# Nanobody mutations against a Bacillaceae acylphosphatase

Target, acylphosphatase from Bacillaceae: MKRLHVIVHGRVQGVGFRYYAQHEALKWDLTGWVKNNEDGTVELEAQGHEERIHLFIDKIRQGSPFSKVTHLDIQSIDPIPNEKTFRIIY

Starting nanobody (both chains numbered sequentially): QVQLQESGGGLVQPGGSLRLSCIASGRSKGPENAGWFRQVPGKERTFVSGIYWNTPSPYYVNSVKGRFTISRDRAKNTVYLQMNSLKPEDTAVYYCAARLFIFEYEYWGQGTQVTVSS

Computed backbone of the complex, before any changes:
Amino acid sequence: MKRLHVIVHGRVQGVGFRYYAQHEALKWDLTGWVKNNEDGTVELEAQGHEERIHLFIDKIRQGSPFSKVTHLDIQSIDPIPNEKTFRIIY
Amino acid sequence: QVQLQESGGGLVQPGGSLRLSCIASGRSKGPENAGWFRQVPGKERTFVSGIYWNTPSPYYVNSVKGRFTISRDRAKNTVYLQMNSLKPEDTAVYYCAARLFIFEYEYWGQGTQVTVSS
């Protein structure tokens, strides 16, 4: 069980990116959250099996159809017990 | 240059359905992502749905998921948006968009009005 904190840079707001991230996270049975930051970045945490997290990160780097991801800041953090969902924070 | 033309908008009662079409013409010689956006007067244009050029897996905003379906007919260079169970909050001008090679260059249609009213 692994948990990542990610800051997504680029043109990533207003282009459906949070919904894309939630869709991909649920596909891989990950838990966590995603939100838009005031500085124009997208911030997320994703938790699950290491192999599935790597697949998810590949999709985040690819980005949604109208986004442009320029780079990711990725940090490994301690897992949170009993997390059940991947939700969008507003 | 790719030119996009939307059609299929109109006036419909709540619970009704509309099918929007987006026909691409001009120099469409490469893979392009496609999508639909909508705009309410006085507000920013917002994402509705999109698809990649190379996969059939579409993406939707939560407010339309399960009600709207995006699809593509590659032979006709046409992208569709099937809108079911329409609600008054779906009222907007709907724009078709295309993005070639995931670059900064995007192409937009002129928009088609969708009005959902009792």

All structures and binding effects here were computed from predicted interfaces, and none was measured.

## G50S/Y59W/E106F

In the nanobody's CDR2, G50 grazed target P65, while Y59 lay against target Y20, H23 and P65 and hydrogen-bonded to E24. In CDR3, E106 formed a salt bridge with target R11.

Predicted affinity was lower than for the starting sequence, which remained the working design. No reliable binding pose emerged. Losing the tyrosine hydroxyl, losing the salt bridge or crowding P65 could each have contributed.

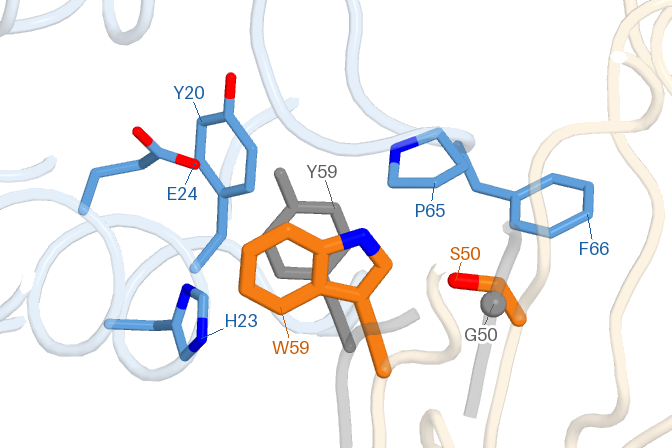
Y59W and G50S near target Y20, H23, E24, P65 and F66, with old side chains gray, new ones orange and target residues blue. Dashes in these pictures mark polar contacts in a single prediction; the description keeps to bonds found in a majority of the models.

## A34M

A34, in CDR1, made only marginal contact with target F66.

With methionine there, the nanobody was predicted to bind about as strongly as the working design, and the mutation was not kept. The pose was uncertain, so I can't say whether the longer side chain reached any more of the ring.

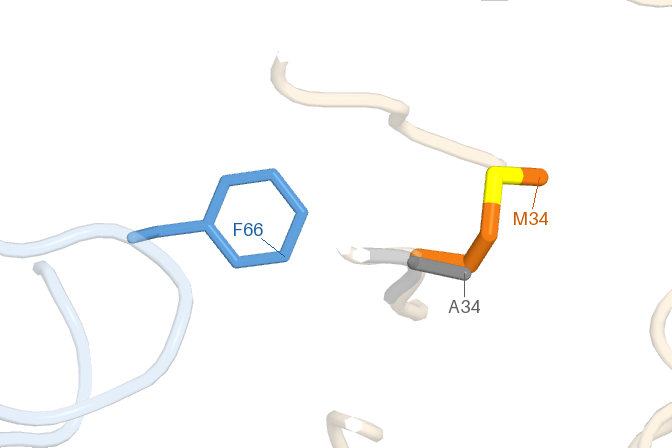
A34M beside target F66.

## K29F/A34M/E106A

This design paired A34M with mutations at K29, a CDR1 residue with no consistent target contact, and E106, the partner of target R11.

There was reason to expect weaker binding, and the working design stood. The complex could not be modelled with confidence. Since A34M alone had been roughly neutral, suspicion fell on the other two. Alanine at 106 would give up the charge pair while offering little surface in return.

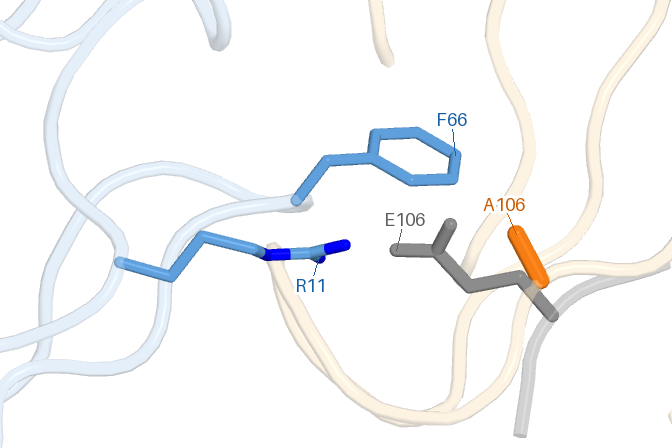
E106A near target R11 and F66, overlaid on the earlier design's pose.

## A34M/R99K

Here A34M accompanied a mutation in CDR3. R99 rested on target F66 and hydrogen-bonded to the backbone of F66 and S67, despite sitting near the positive charge of target R11.

The pair likely disfavored complex formation and was dropped. There was no trustworthy pose, but the neutral result for A34M pointed toward R99K. Lysine keeps the charge while lacking arginine's flat guanidinium group, which can both lie on a ring and donate hydrogen bonds to carbonyls.

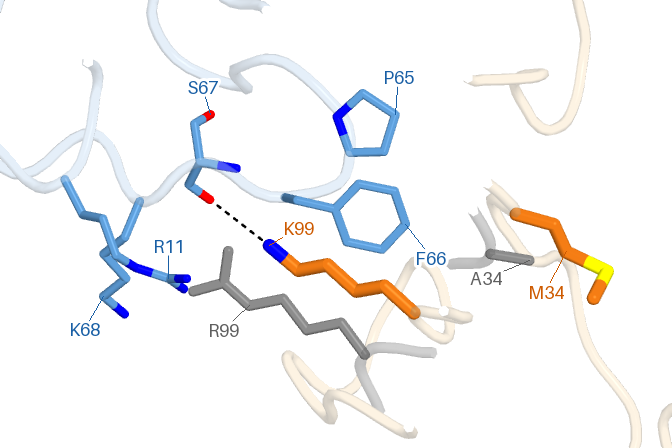
R99K and A34M near target R11, P65, F66, S67 and K68.

## G35D/Y59L

G35, in CDR1, just brushed target F66. Y59 supplied the ring against the target's Y20 and H23 and the hydrogen bond to E24.

Computed affinity fell below that of the working design, so neither mutation was kept. Without a dependable pose, I can only suggest causes: aspartate could bury a charge beside a hydrophobic ring, and leucine cannot hydrogen-bond to E24.

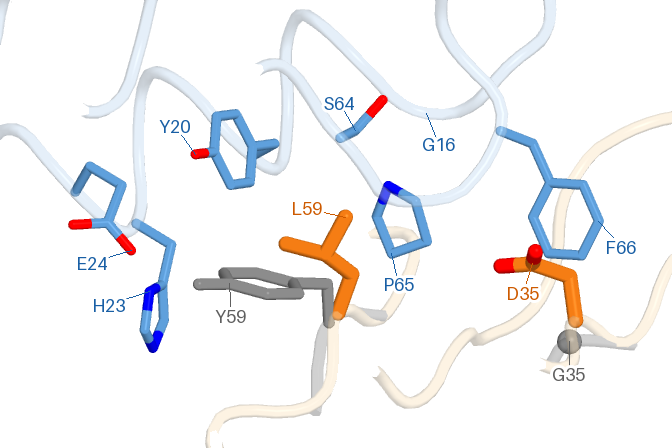
Y59L and G35D overlaid on the earlier pose, with target G16, Y20, H23, E24, S64, P65 and F66.

## E32R/Y52F

E32, in CDR1, had no stable contact with the target. Y52, in CDR2, sat against target Q62, S64 and P65 and hydrogen-bonded to the G63 backbone.

With these mutations, the nanobody was predicted to bind more strongly, and this became the working design. F52 kept S64 and P65 and now met target Y20, while R32 still had no regular partner. Elsewhere, nanobody E106 gained contact with target F66, and framework N62 lost its hydrogen bond to target Q22. Removing the hydroxyl may have let the ring settle toward Y20, although this design could not separate that effect from the charge reversal at 32.

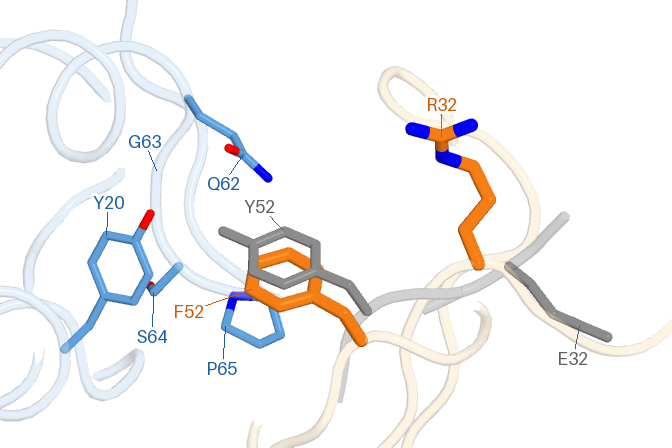
Y52F and E32R near target Y20, Q62, G63, S64 and P65.

## G35D/R99V/F103W

G35 sat at the edge of target F66, R99 engaged that ring and the adjoining backbone, and CDR3's F103 leaned on target K68.

The expectation was for much weaker binding, and the set was discarded. No convincing pose was found. Valine is too short and nonpolar to replace arginine's hydrogen bonds, but the aspartate or the larger ring at 103 could also have been responsible.

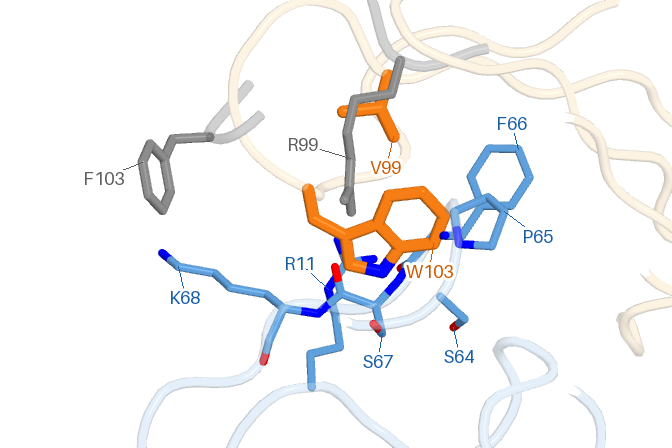
F103W and R99V overlaid on the earlier pose, with target R11, S64, P65, F66, S67 and K68.

## F52V

The nanobody's F52 ring spanned target Y20, S64 and P65.

Valine likely disfavored the complex, so phenylalanine stayed. V52 reached only P65. Nanobody N33 also lost its hydrogen bond to the P65 backbone, and Y59 lost its bond to target E24. Hydrophobicity alone was apparently insufficient: the ring seemed to fill the space and help hold its neighbors in position.

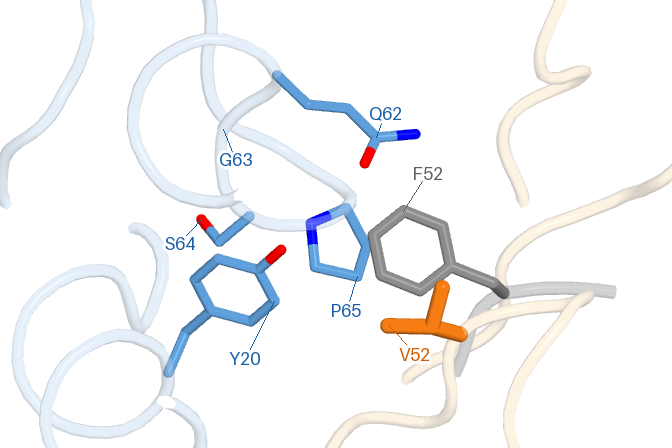
F52V near target Y20, Q62, G63, S64 and P65.

## N33S

N33, in CDR1, pressed against target P65 and hydrogen-bonded to its backbone.

Modelled affinity was higher with serine, and N33S joined the working design. S33 made the same contacts, so they did not explain the gain. A smaller hydrogen-bond donor may simply have fitted more easily.

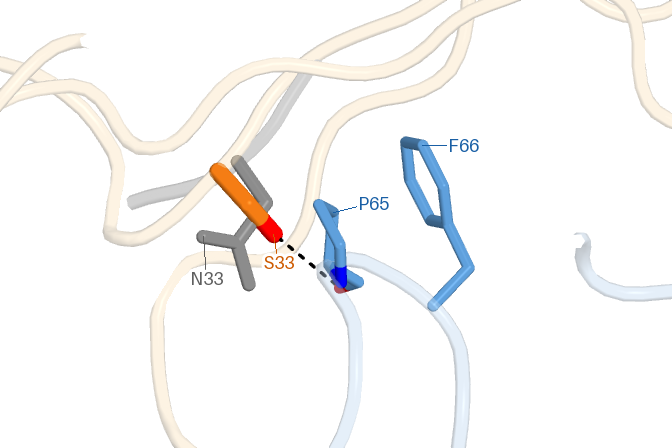
N33S beside target P65 and F66.

## Y105E

Y105, in CDR3, only skimmed target K68.

The mutant was predicted to bind about as strongly as the working design and was not carried forward. E105 did form a salt bridge with K68. Charge pairs at an interface's edge often bring little net benefit, because both partners already interact well with water, and that may have applied here.

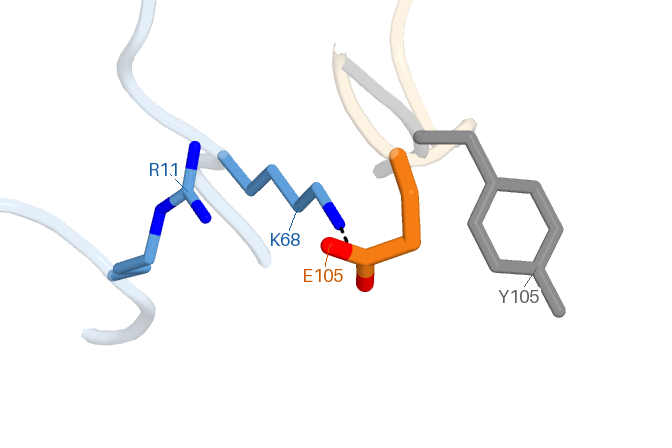
Y105E near target R11 and K68.

## G50I/R99W

G50 lay in light contact with target P65 and F66. R99 now touched target F66 and K68 and hydrogen-bonded to the S67 backbone, still close to R11.

There was reason to expect far weaker binding, and both mutations were left behind. The pose was unreliable. Both add bulk around the target's P65 and F66, so crowding was a plausible cause, as was the loss of arginine's hydrogen bonding.

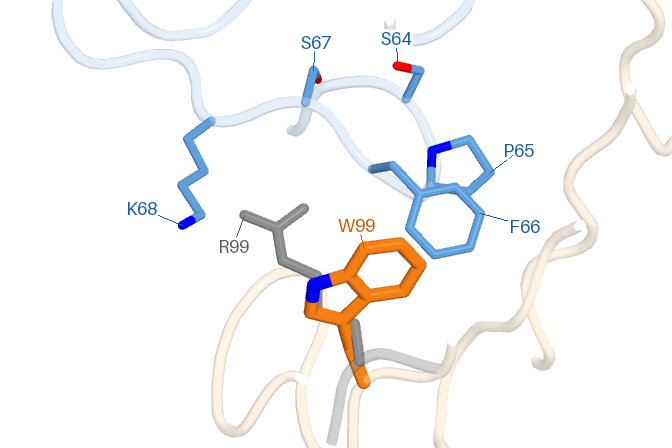
R99W overlaid on the earlier pose, with target S64, P65, F66, S67 and K68.

## S33R/F103W

S33 held target P65 through side-by-side contact and a hydrogen bond to its backbone. F103 by now only grazed target K68.

The combination likely made complex formation less favorable and was not kept. R33 preserved the P65 interactions, but W103 had no lasting target contact, and the nanobody's framework F47 lost contact with target F66. The larger side chains may have shifted the fit, though neither was tested alone.

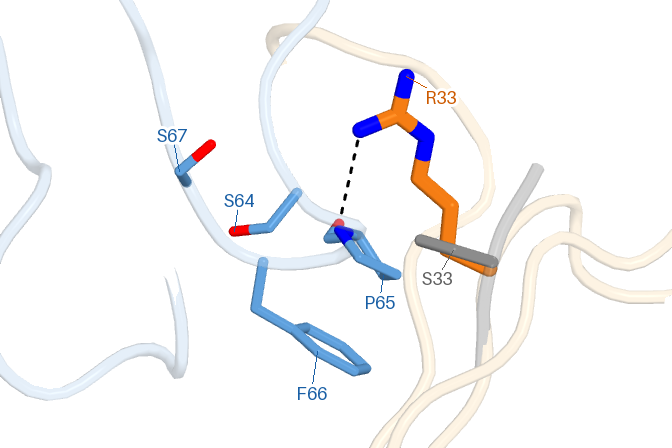
S33R near target S64, P65, F66 and S67.

## G35F/Y59S/Y105E

G35 and Y105 made slight contact with target F66 and K68, respectively. Y59 bridged target Y20, H23, E24 and P65.

Predicted affinity was much lower, leaving the working design unchanged. No pose could be trusted. Y105E alone had made little difference, so the likelier causes were a bulky ring forced in beside F66 and a serine too short to cover tyrosine's contacts.

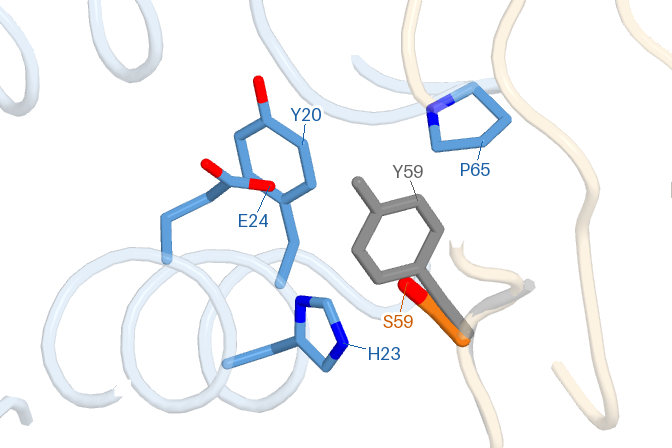
Y59S overlaid on the earlier pose, with target Y20, H23, E24 and P65.

## A34M/E104D/E106I

A34 was still at the fringe of target F66. In CDR3, E104 had a backbone hydrogen bond with target K68, while E106 paired with target R11 and touched F66.

This version was predicted to bind more strongly and became the working design. D104 lay against K68, formed a salt bridge with it and made a backbone hydrogen bond with R11. I106 nestled against R11 and F66, while M34 only brushed F66. Nanobody R32 also gained hydrogen bonds to the target's S64 and P65 backbone, and framework F37 reached target V15.

The R11 salt bridge was evidently dispensable in this setting. Isoleucine may have suited the surface formed by F66 and the arginine's aliphatic stem, and the shorter acid may have met K68 more neatly. The gain could only be assigned to the three mutations together.

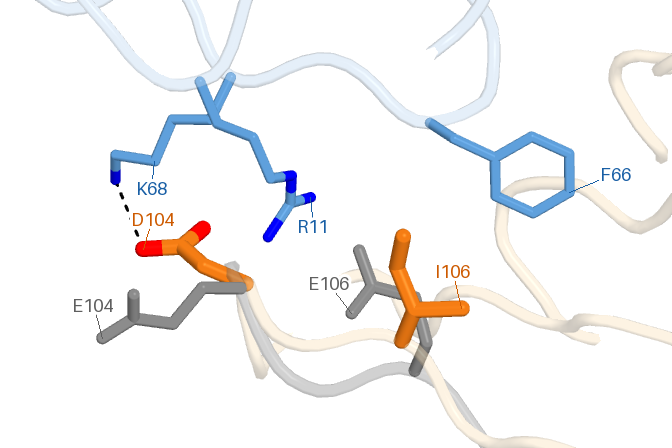
E106I and E104D near target R11, F66 and K68.

## S57R/R99Q

S57, in CDR2, had no persistent target contact. R99 lay on target F66, near R11, and hydrogen-bonded to the S67 backbone.

Binding was expected to be far weaker, and the pair was rejected. R57 ended up against target K27, bringing like charges together. Q99 kept F66 but lost the S67 bond. Nanobody D104 also lost its packing and salt bridge with target K68, which F103 now touched. Removing the positive charge near R11 apparently did not make up for these losses and the new repulsion.

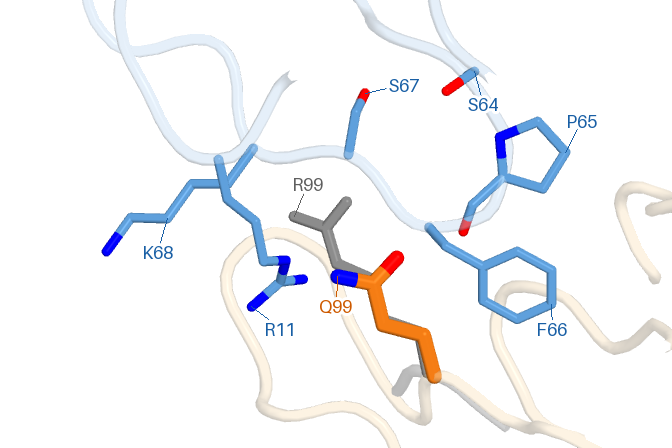
R99Q near target R11, S64, P65, F66, S67 and K68.

## F52Y

F52 still contacted target Y20, S64 and P65, and this mutation restored the original hydroxyl.

Tyrosine likely disfavored complex formation, so F52 was retained. Y52 hydrogen-bonded to the target's G63 and S64 backbone but left Y20, and nanobody R32 lost its bonds to the Q62 and S64 backbone. The hydroxyl seemed to compete with R32 for the same loop. This isolated the preference for phenylalanine, at least in this background.

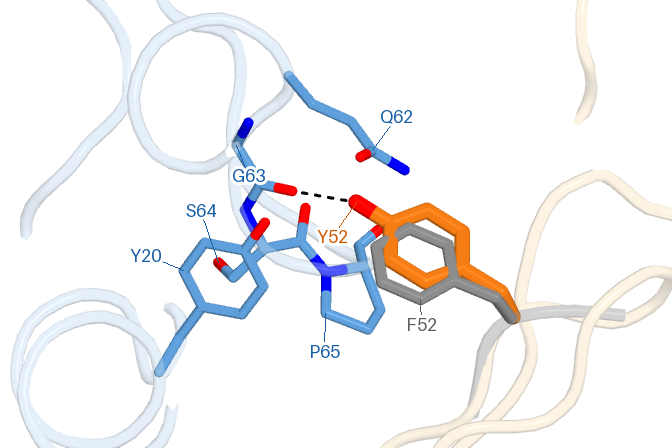
F52Y near target Y20, Q62, G63, S64 and P65.

## The resulting nanobody and what the target favored

The best design carried E32R/N33S/A34M/Y52F/E104D/E106I. It had a confidently modelled interface and was predicted to bind far better than the start.

Final sequence: QVQLQESGGGLVQPGGSLRLSCIASGRSKGPRSMGWFRQVPGKERTFVSGIFWNTPSPYYVNSVKGRFTISRDRAKNTVYLQMNSLKPEDTAVYYCAARLFIFDYIYWGQGTQVTVSS

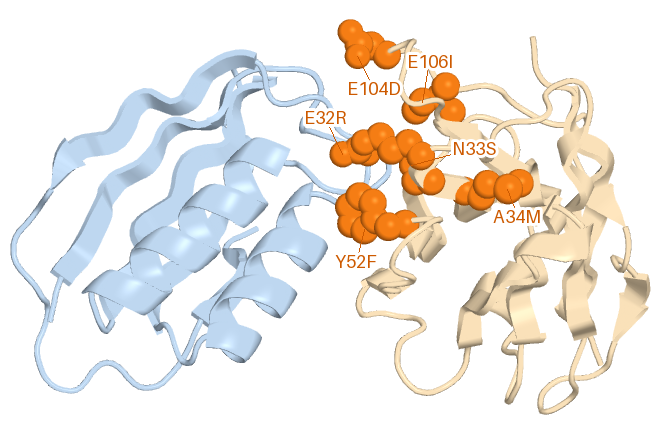
The whole final complex, with the target pale blue, the nanobody pale orange and mutated side chains as orange spheres.

The predictions favored a close grip on the target loop around P65 and F66. Nanobody F37, F47, A97, R99 and I106 surrounded F66, while S33, F52 and Y59 met P65. The target backbone from Q62 to S67 took hydrogen bonds from R32, S33 and R99. Serine was preferred to asparagine at 33, and phenylalanine to valine or tyrosine at 52.

On the target's helix, Y59 covered Y20 and H23 and bonded to E24. Framework V61 and N62 rested on target Y19, with N62 again bonded to Q22. On the CDR3 side, the favored combination offered a short acid at 104 to target K68 and a branched hydrophobe at 106 to R11 and F66. An extra acid at 105 added no clear benefit.

The predictions argued for keeping R99, Y59 and the glycines at 35 and 50. Every design that replaced one fared worse, although always alongside other mutations. They also cautioned against added bulk beside target P65 and F66 at those glycines, tryptophan at 103, and a positive charge facing target K27.